User: Which surface does this nanobody cover on its target, the ribosomal protein L7/L12 C-terminal domain-containing protein from Henriciella mobilis?

Target: MDVYFETIAQTPVLITLAAVALVAYWFGKASGGPAPDRAQEQADIARATRSLTANQKMQIDAAIDARRKIEAIRIMRGATGLGLKQSKEAVDARIRERDLTDKA

Starting nanobody: QVQLQESGGGLVQAGGSLRLSCAASGTINSIYLAGWYRQAPGKEREFVATISSTGRMDYADSVKGRFTISRDNAKNTVYLQMNSLKPEDTAVYYCAVPLRSDLSKVYWGQGTQVTVSS

Computed backbone of the complex, before any changes:
Amino acid sequence: MDVYFETIAQTPVLITLAAVALVAYWFGKASGGPAPDRAQEQADIARATRSLTANQKMQIDAAIDARRKIEAIRIMRGATGLGLKQSKEAVDARIRERDLTDKA
Amino acid sequence: QVQLQESGGGLVQAGGSLRLSCAASGTINSIYLAGWYRQAPGKEREFVATISSTGRMDYADSVKGRFTISRDNAKNTVYLQMNSLKPEDTAVYYCAVPLRSDLSKVYWGQGTQVTVSS
């Protein structure tokens, strides 16, 4: 058997493995690139908001509808453990969500 | 002081419809916000819909286009029209009304069972 054929067969495998590794590295790097702080912050807020009990969600919505936004933020902060800024962002997102779902 | 009574639950085949009612009584002049929540076996109670005193409505994504919340202020009653029911909608449905004067208080009904068979 010709050594040249063995070398050629192994070379495509190595190039393929290198290409797969390079693509996986770029996907990993792109996924964790310079913008992840904002995306991660939004994911953390969404996760914390999903942990709200039904009672807490109703209290927050009630405070929003009573135009008592500061109270809504206080309830959000106490229920989720988010900081003040993140709690305000969570309440703002809930207000926008409710406005966007009003289609008719 | 505020008592909520749900009604209209029952057994229905998939694709069917039910209308739930929540009548508020006691020391309440009007409902400024009302909501429907549901709890399936082994799951936490989850949001379904809310309606405000101005008529602003909000729905969970899983029920949009199938469920309609409405209210009759004269009767202090809130309704949930449930269409195109799925087995996944099987749950105990609860009505909730927060107290405007004390936001720490939310009144809940006892619940009404909705069972959707396939």

Model: It covers a mostly helical surface, where target A54, M58 and A62 form a nonpolar patch bordered by acidic D61 and D65, with a charged stretch around R94 nearby. All structures and binding outcomes here are computed, and none comes from an assay. Numbering runs sequentially along each chain, without an antibody scheme.

User: What does the first step, R100Y in the binder's CDR3, do?

Model: Computed binding stays about level. The arginine only grazes target A66 and R68, whereas the tyrosine rests against A66 and makes a backbone hydrogen bond with R68. These added contacts bring no evident benefit, so the starting sequence remains the working design.

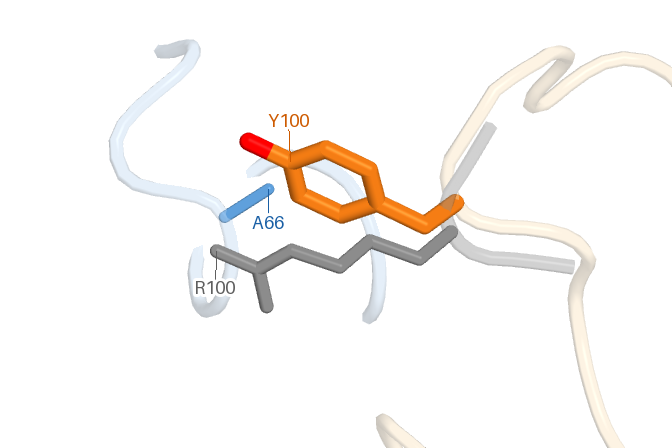
R100Y beside target A66, with the old side chain gray, the new one orange and the target blue. Each close-up shows one of several predicted models, with close polar atoms joined by dashes; the text follows the consensus of the predictions, so the two can differ.

User: How about L33D in CDR1 with L103I in CDR3?

Model: Computed binding goes down sharply. Binder L33 lies against target M58, D61 and A62, while binder L103 meets target A62, A63, R68 and E71. The variant has no reliable pose. Aspartate plausibly removes nonpolar packing and repels target D61, though either mutation could contribute.

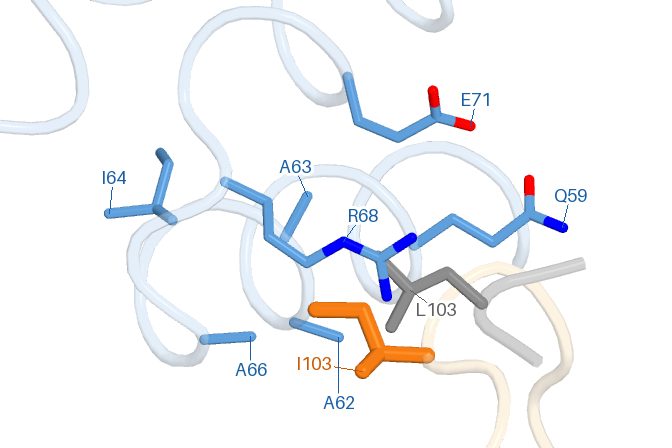
L103I overlaid on the earlier pose, near target A62, A63, R68 and E71.

User: And L33S together with P98S in CDR3?

Model: The pair is predicted to impair binding severely. Both original residues cover target M58 and A62, and the variant cannot be placed with confidence. Two small polar serines probably leave that nonpolar patch poorly covered.

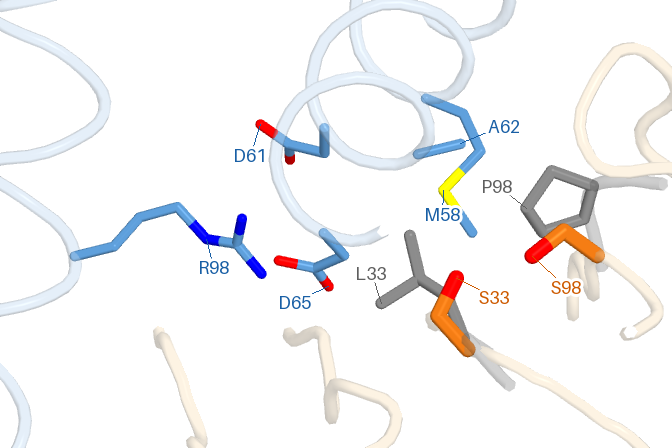
L33S and P98S overlaid on the earlier pose, near target M58, D61 and A62.

User: What happens with R100D and K105D, both in CDR3?

Model: Computed binding goes far down. Binder R100 only brushes target A66 and R68, and binder K105 hardly reaches target Q59, so direct contacts do not explain the loss. The new pose is uncertain, but two charge reversals may be unwelcome on a surface bearing several acidic residues.

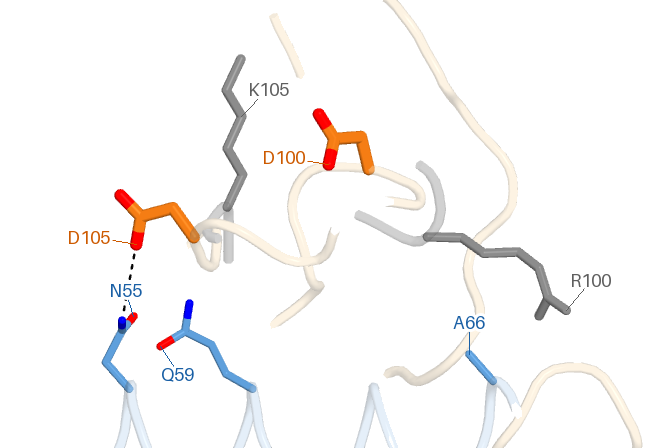
R100D and K105D with target N55, Q59 and A66.

User: What about Y32K and G35F in CDR1?

Model: This step is predicted to diminish binding. Binder Y32 hydrogen bonds to the backbone of target A62 and lies against A62, D65 and A66, whereas lysine merely skims D65. Binder F35 reaches target M58 better than glycine does, but binder L33 loses its contact there. Other contacts shift too, including new hydrogen bonds from binder S53 to target D65. The lost ring, the added bulk or both may be responsible.

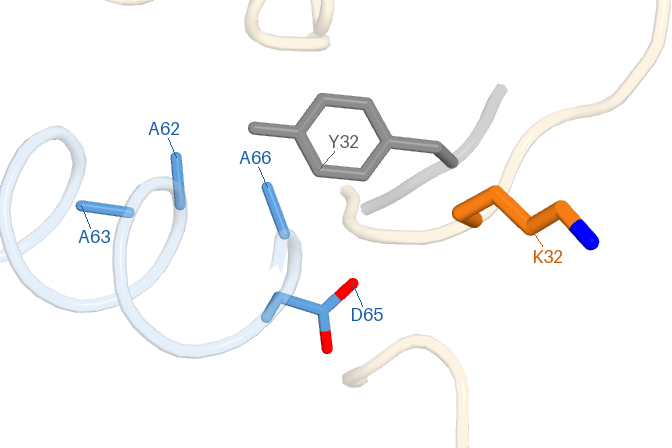
Y32K with target A62, A63, D65 and A66.

User: How does L33E fare alongside S104K in CDR3?

Model: It is predicted to impair binding greatly, and no dependable pose emerges. Binder S104 bonds to target Q59 through its backbone, which lysine could also do. Glutamate in place of binder L33 would put a negative charge beside target M58 and D61, making it the likelier cause.

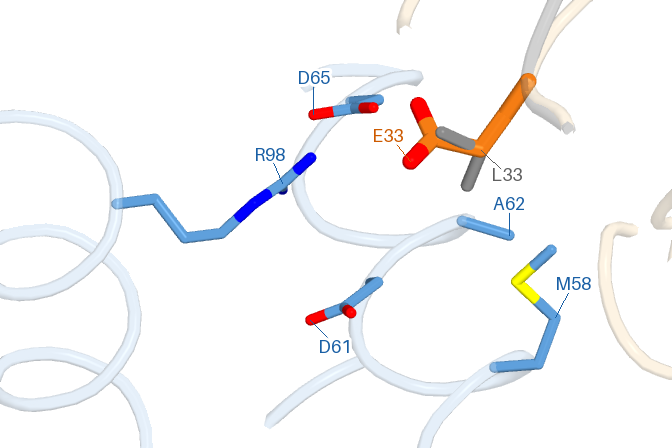
L33E overlaid on the earlier pose, near target M58, D61 and A62.

User: What do Y32H and P98I do?

Model: Computed binding goes up, and both mutations enter the working design. Histidine keeps the tyrosine's hydrogen bond to the target A62 backbone and its packing against A62, D65 and A66. Isoleucine covers target M58 and A62, as proline does, while binder L103 loses contact with target A63. The new side chains may fit the same partners more snugly, but the contacts do not show which mutation helps.

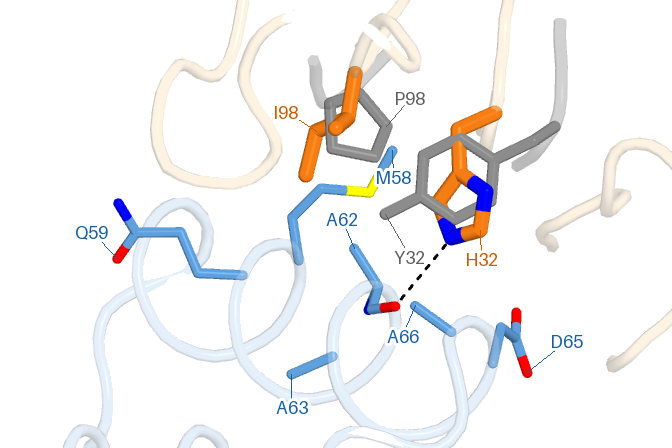
Y32H and P98I with target M58, A62, D65 and A66.

User: And S52I in CDR2 with V97T in CDR3?

Model: Together they are predicted to diminish binding steeply. Binder S52 sits at the edge of target D65, binder V97 scarcely meets target M58, and the variant's placement is unresolved. Such light contacts explain little. Isoleucine may suit the acidic neighbor poorly, or threonine may disturb the base of CDR3.

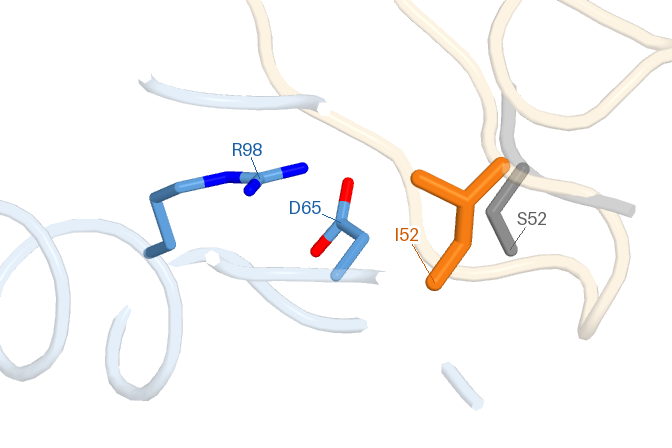
S52I with target D65 and R98.

User: What follows from H32Y with I98F?

Model: Computed binding goes down a long way, leaving no trustworthy pose. Tyrosine at binder position 32 already fits against target A62, D65 and A66 in the starting design, so suspicion falls on the phenylalanine. Its ring may be too large for the space isoleucine fills over target M58 and A62.

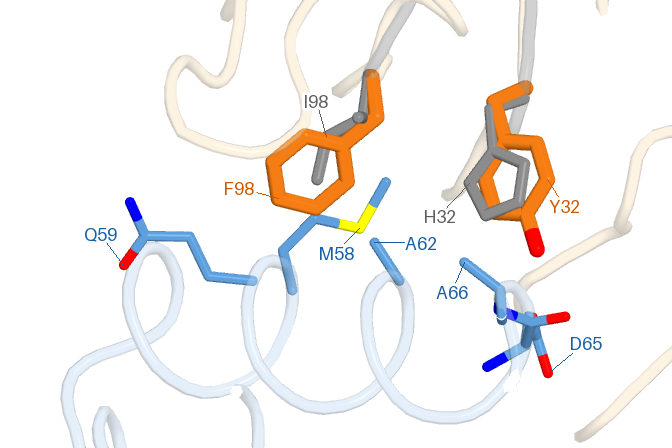
H32Y and I98F overlaid on the earlier pose, near target M58, A62, D65 and A66.

User: What about D58E in the binder's CDR2?

Model: Predicted binding is essentially unchanged, so aspartate stays. Either acid forms salt bridges with target R94 and R98 while lying near the like charge of D61. Glutamate also approaches target E97 and trades a hydrogen bond with T101 for packing, and binder R56 loses its salt bridge to target D99. The extra length seems to offer nothing.

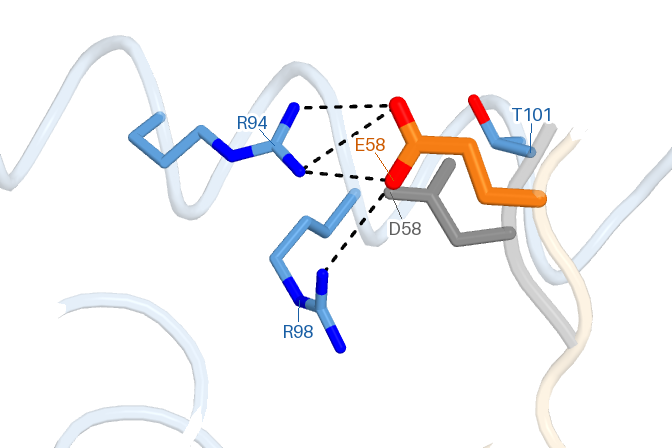
D58E with target R94, R98 and T101.

User: How do D58W and I98Y fare?

Model: They are predicted to impair binding heavily, and the pose becomes uncertain. Tryptophan would give up the salt bridges to target R94 and R98, while tyrosine would bring a ring against target M58 and A62. Crowding at binder position 98 would match the phenylalanine result, though neither mutation is isolated here.

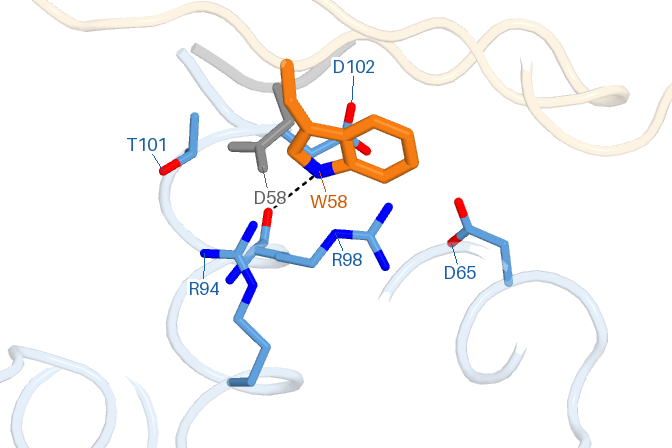
D58W with target R94, R98 and T101.

User: What does L33K do by itself?

Model: Computed binding goes down drastically. Leucine's packing against target M58, D61 and A62 gives way to no credible pose. Although lysine could in principle pair with target D61, this single mutation suggests that nonpolar coverage matters more here than complementary charge.

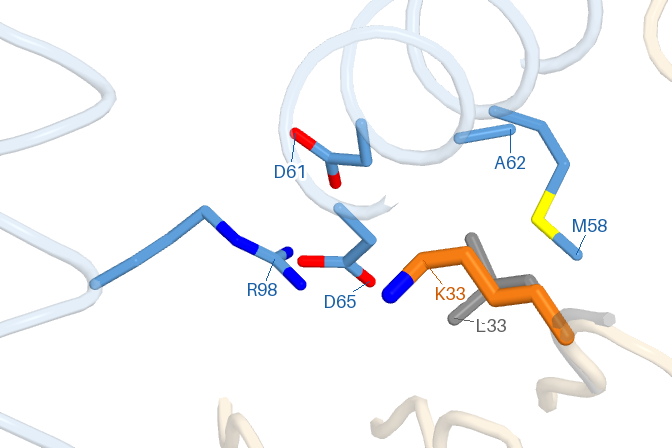
L33K overlaid on the earlier pose, near target M58, D61 and A62.

User: And L33G with Y59N in CDR2?

Model: This pair is predicted to diminish binding strongly, with no settled placement. Binder Y59 only brushes target T101, whereas glycine removes the whole side chain that covers target M58, D61 and A62. Losing leucine is the likelier explanation, though Y59N may add to it.

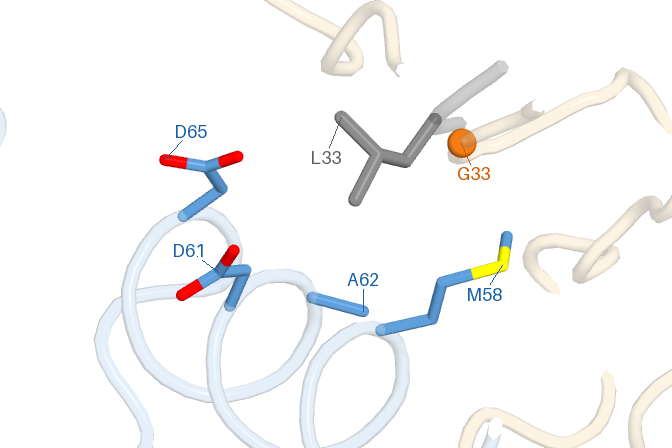
L33G with target M58, D61, A62 and D65.

User: What about D58Y with A96S in CDR3?

Model: Computed binding holds roughly steady, and neither mutation is kept. Tyrosine replaces the salt bridges with hydrogen bonds to target R94 and E97, and lies along those residues, R98 and T101. It also removes the like charge near target D61, so gains and losses may cancel. Serine touches target M58 just as alanine does.

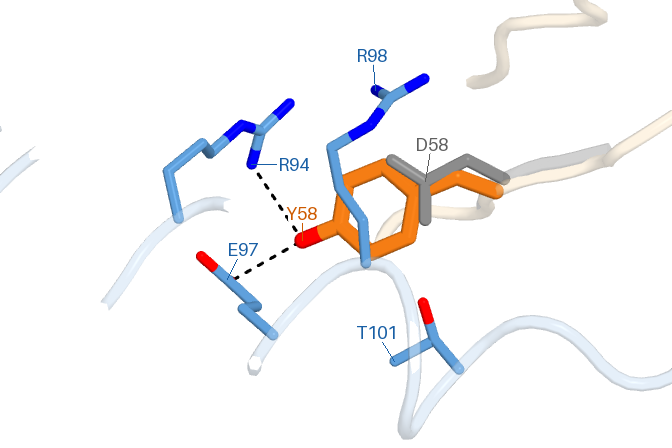
D58Y with target R94, E97, R98 and T101.

User: What does M57T in CDR2 do?

Model: Predicted binding hardly moves, and methionine stays. Both side chains make only glancing contact with target T101 and D102, which suggests that neither contributes much.

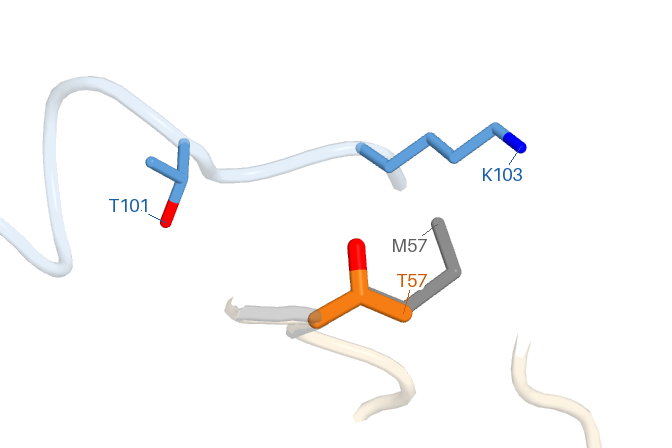
M57T near target T101 and K103, with the old binder overlaid on the new pose.

User: And R56K, also in CDR2?

Model: It is predicted to improve binding and joins the working design. Before the mutation, binder R56 forms salt bridges with target D99 and D102. Lysine keeps the D99 bridge and still rests against D102, but no longer bridges to it. The contacts alone do not explain the gain, although a smaller cationic group may fit this edge more easily.

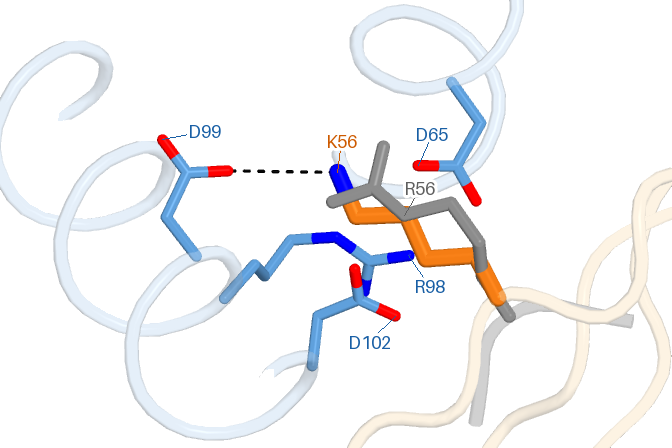
R56K with target D65, R98, D99 and D102.

User: What happens with S52N and S104K?

Model: The pair is predicted to boost binding, and both are carried forward. Where serine hardly reaches target D65, binder N52 packs against it and makes a hydrogen bond. Binder K104 retains the backbone hydrogen bond to target Q59. The new polar contact is an appealing explanation, but added positive charge near an acidic surface could also help.

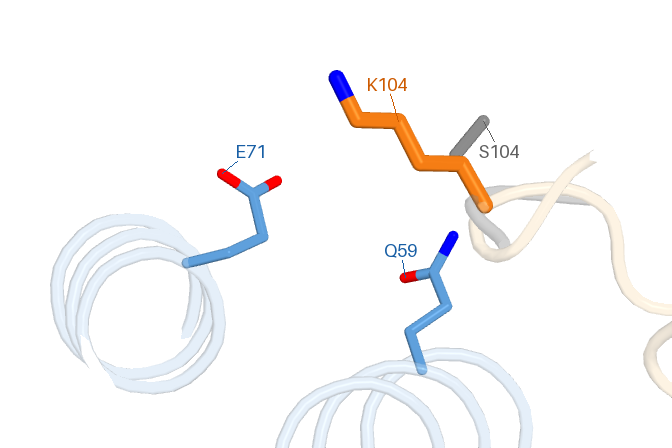
S104K with target Q59 and E71.

User: Which design comes out best overall?

Model: The working design carrying Y32H, S52N, R56K, P98I and S104K does. Its computed binding is far above that of the start, and its interface is predicted with confidence.

Final nanobody: QVQLQESGGGLVQAGGSLRLSCAASGTINSIHLAGWYRQAPGKEREFVATINSTGKMDYADSVKGRFTISRDNAKNTVYLQMNSLKPEDTAVYYCAVILRSDLKKVYWGQGTQVTVSS

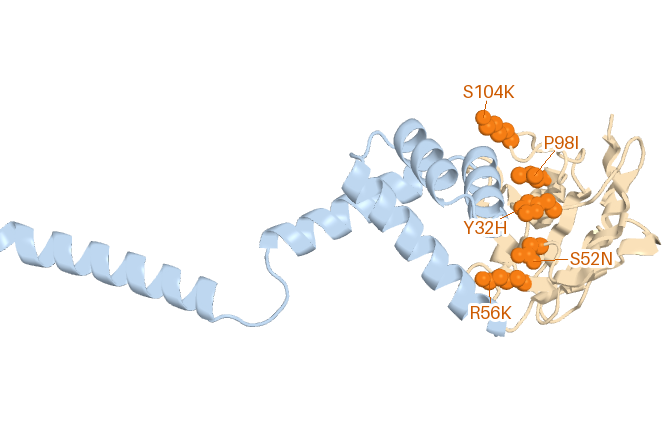
The whole final complex, with the target pale blue, the binder pale orange and side chains that differ from the start as orange spheres.

User: So what does this target want from a binder?

Model: The predictions favor aliphatic side chains over target M58 and A62, supplied by binder L33 and I98. Binder Y37, A96, V106 and W108 extend that coverage across target M58, A54 and N55. At binder position 32, they favor a ring that can hydrogen bond to the target A62 backbone.

Around this center, they favor polar partners: binder N52 for target D65, binder K56 for target D99, and a backbone bond from binder position 104 to target Q59. Binder position 58 is more permissive, with aspartate, glutamate or tyrosine able to engage target R94 and R98.

The predictions argue most clearly against charged or very small residues at binder position 33. With less certainty, because those mutations come in pairs, they also disfavor aromatic rings at 98 and acidic residues at 100 and 105.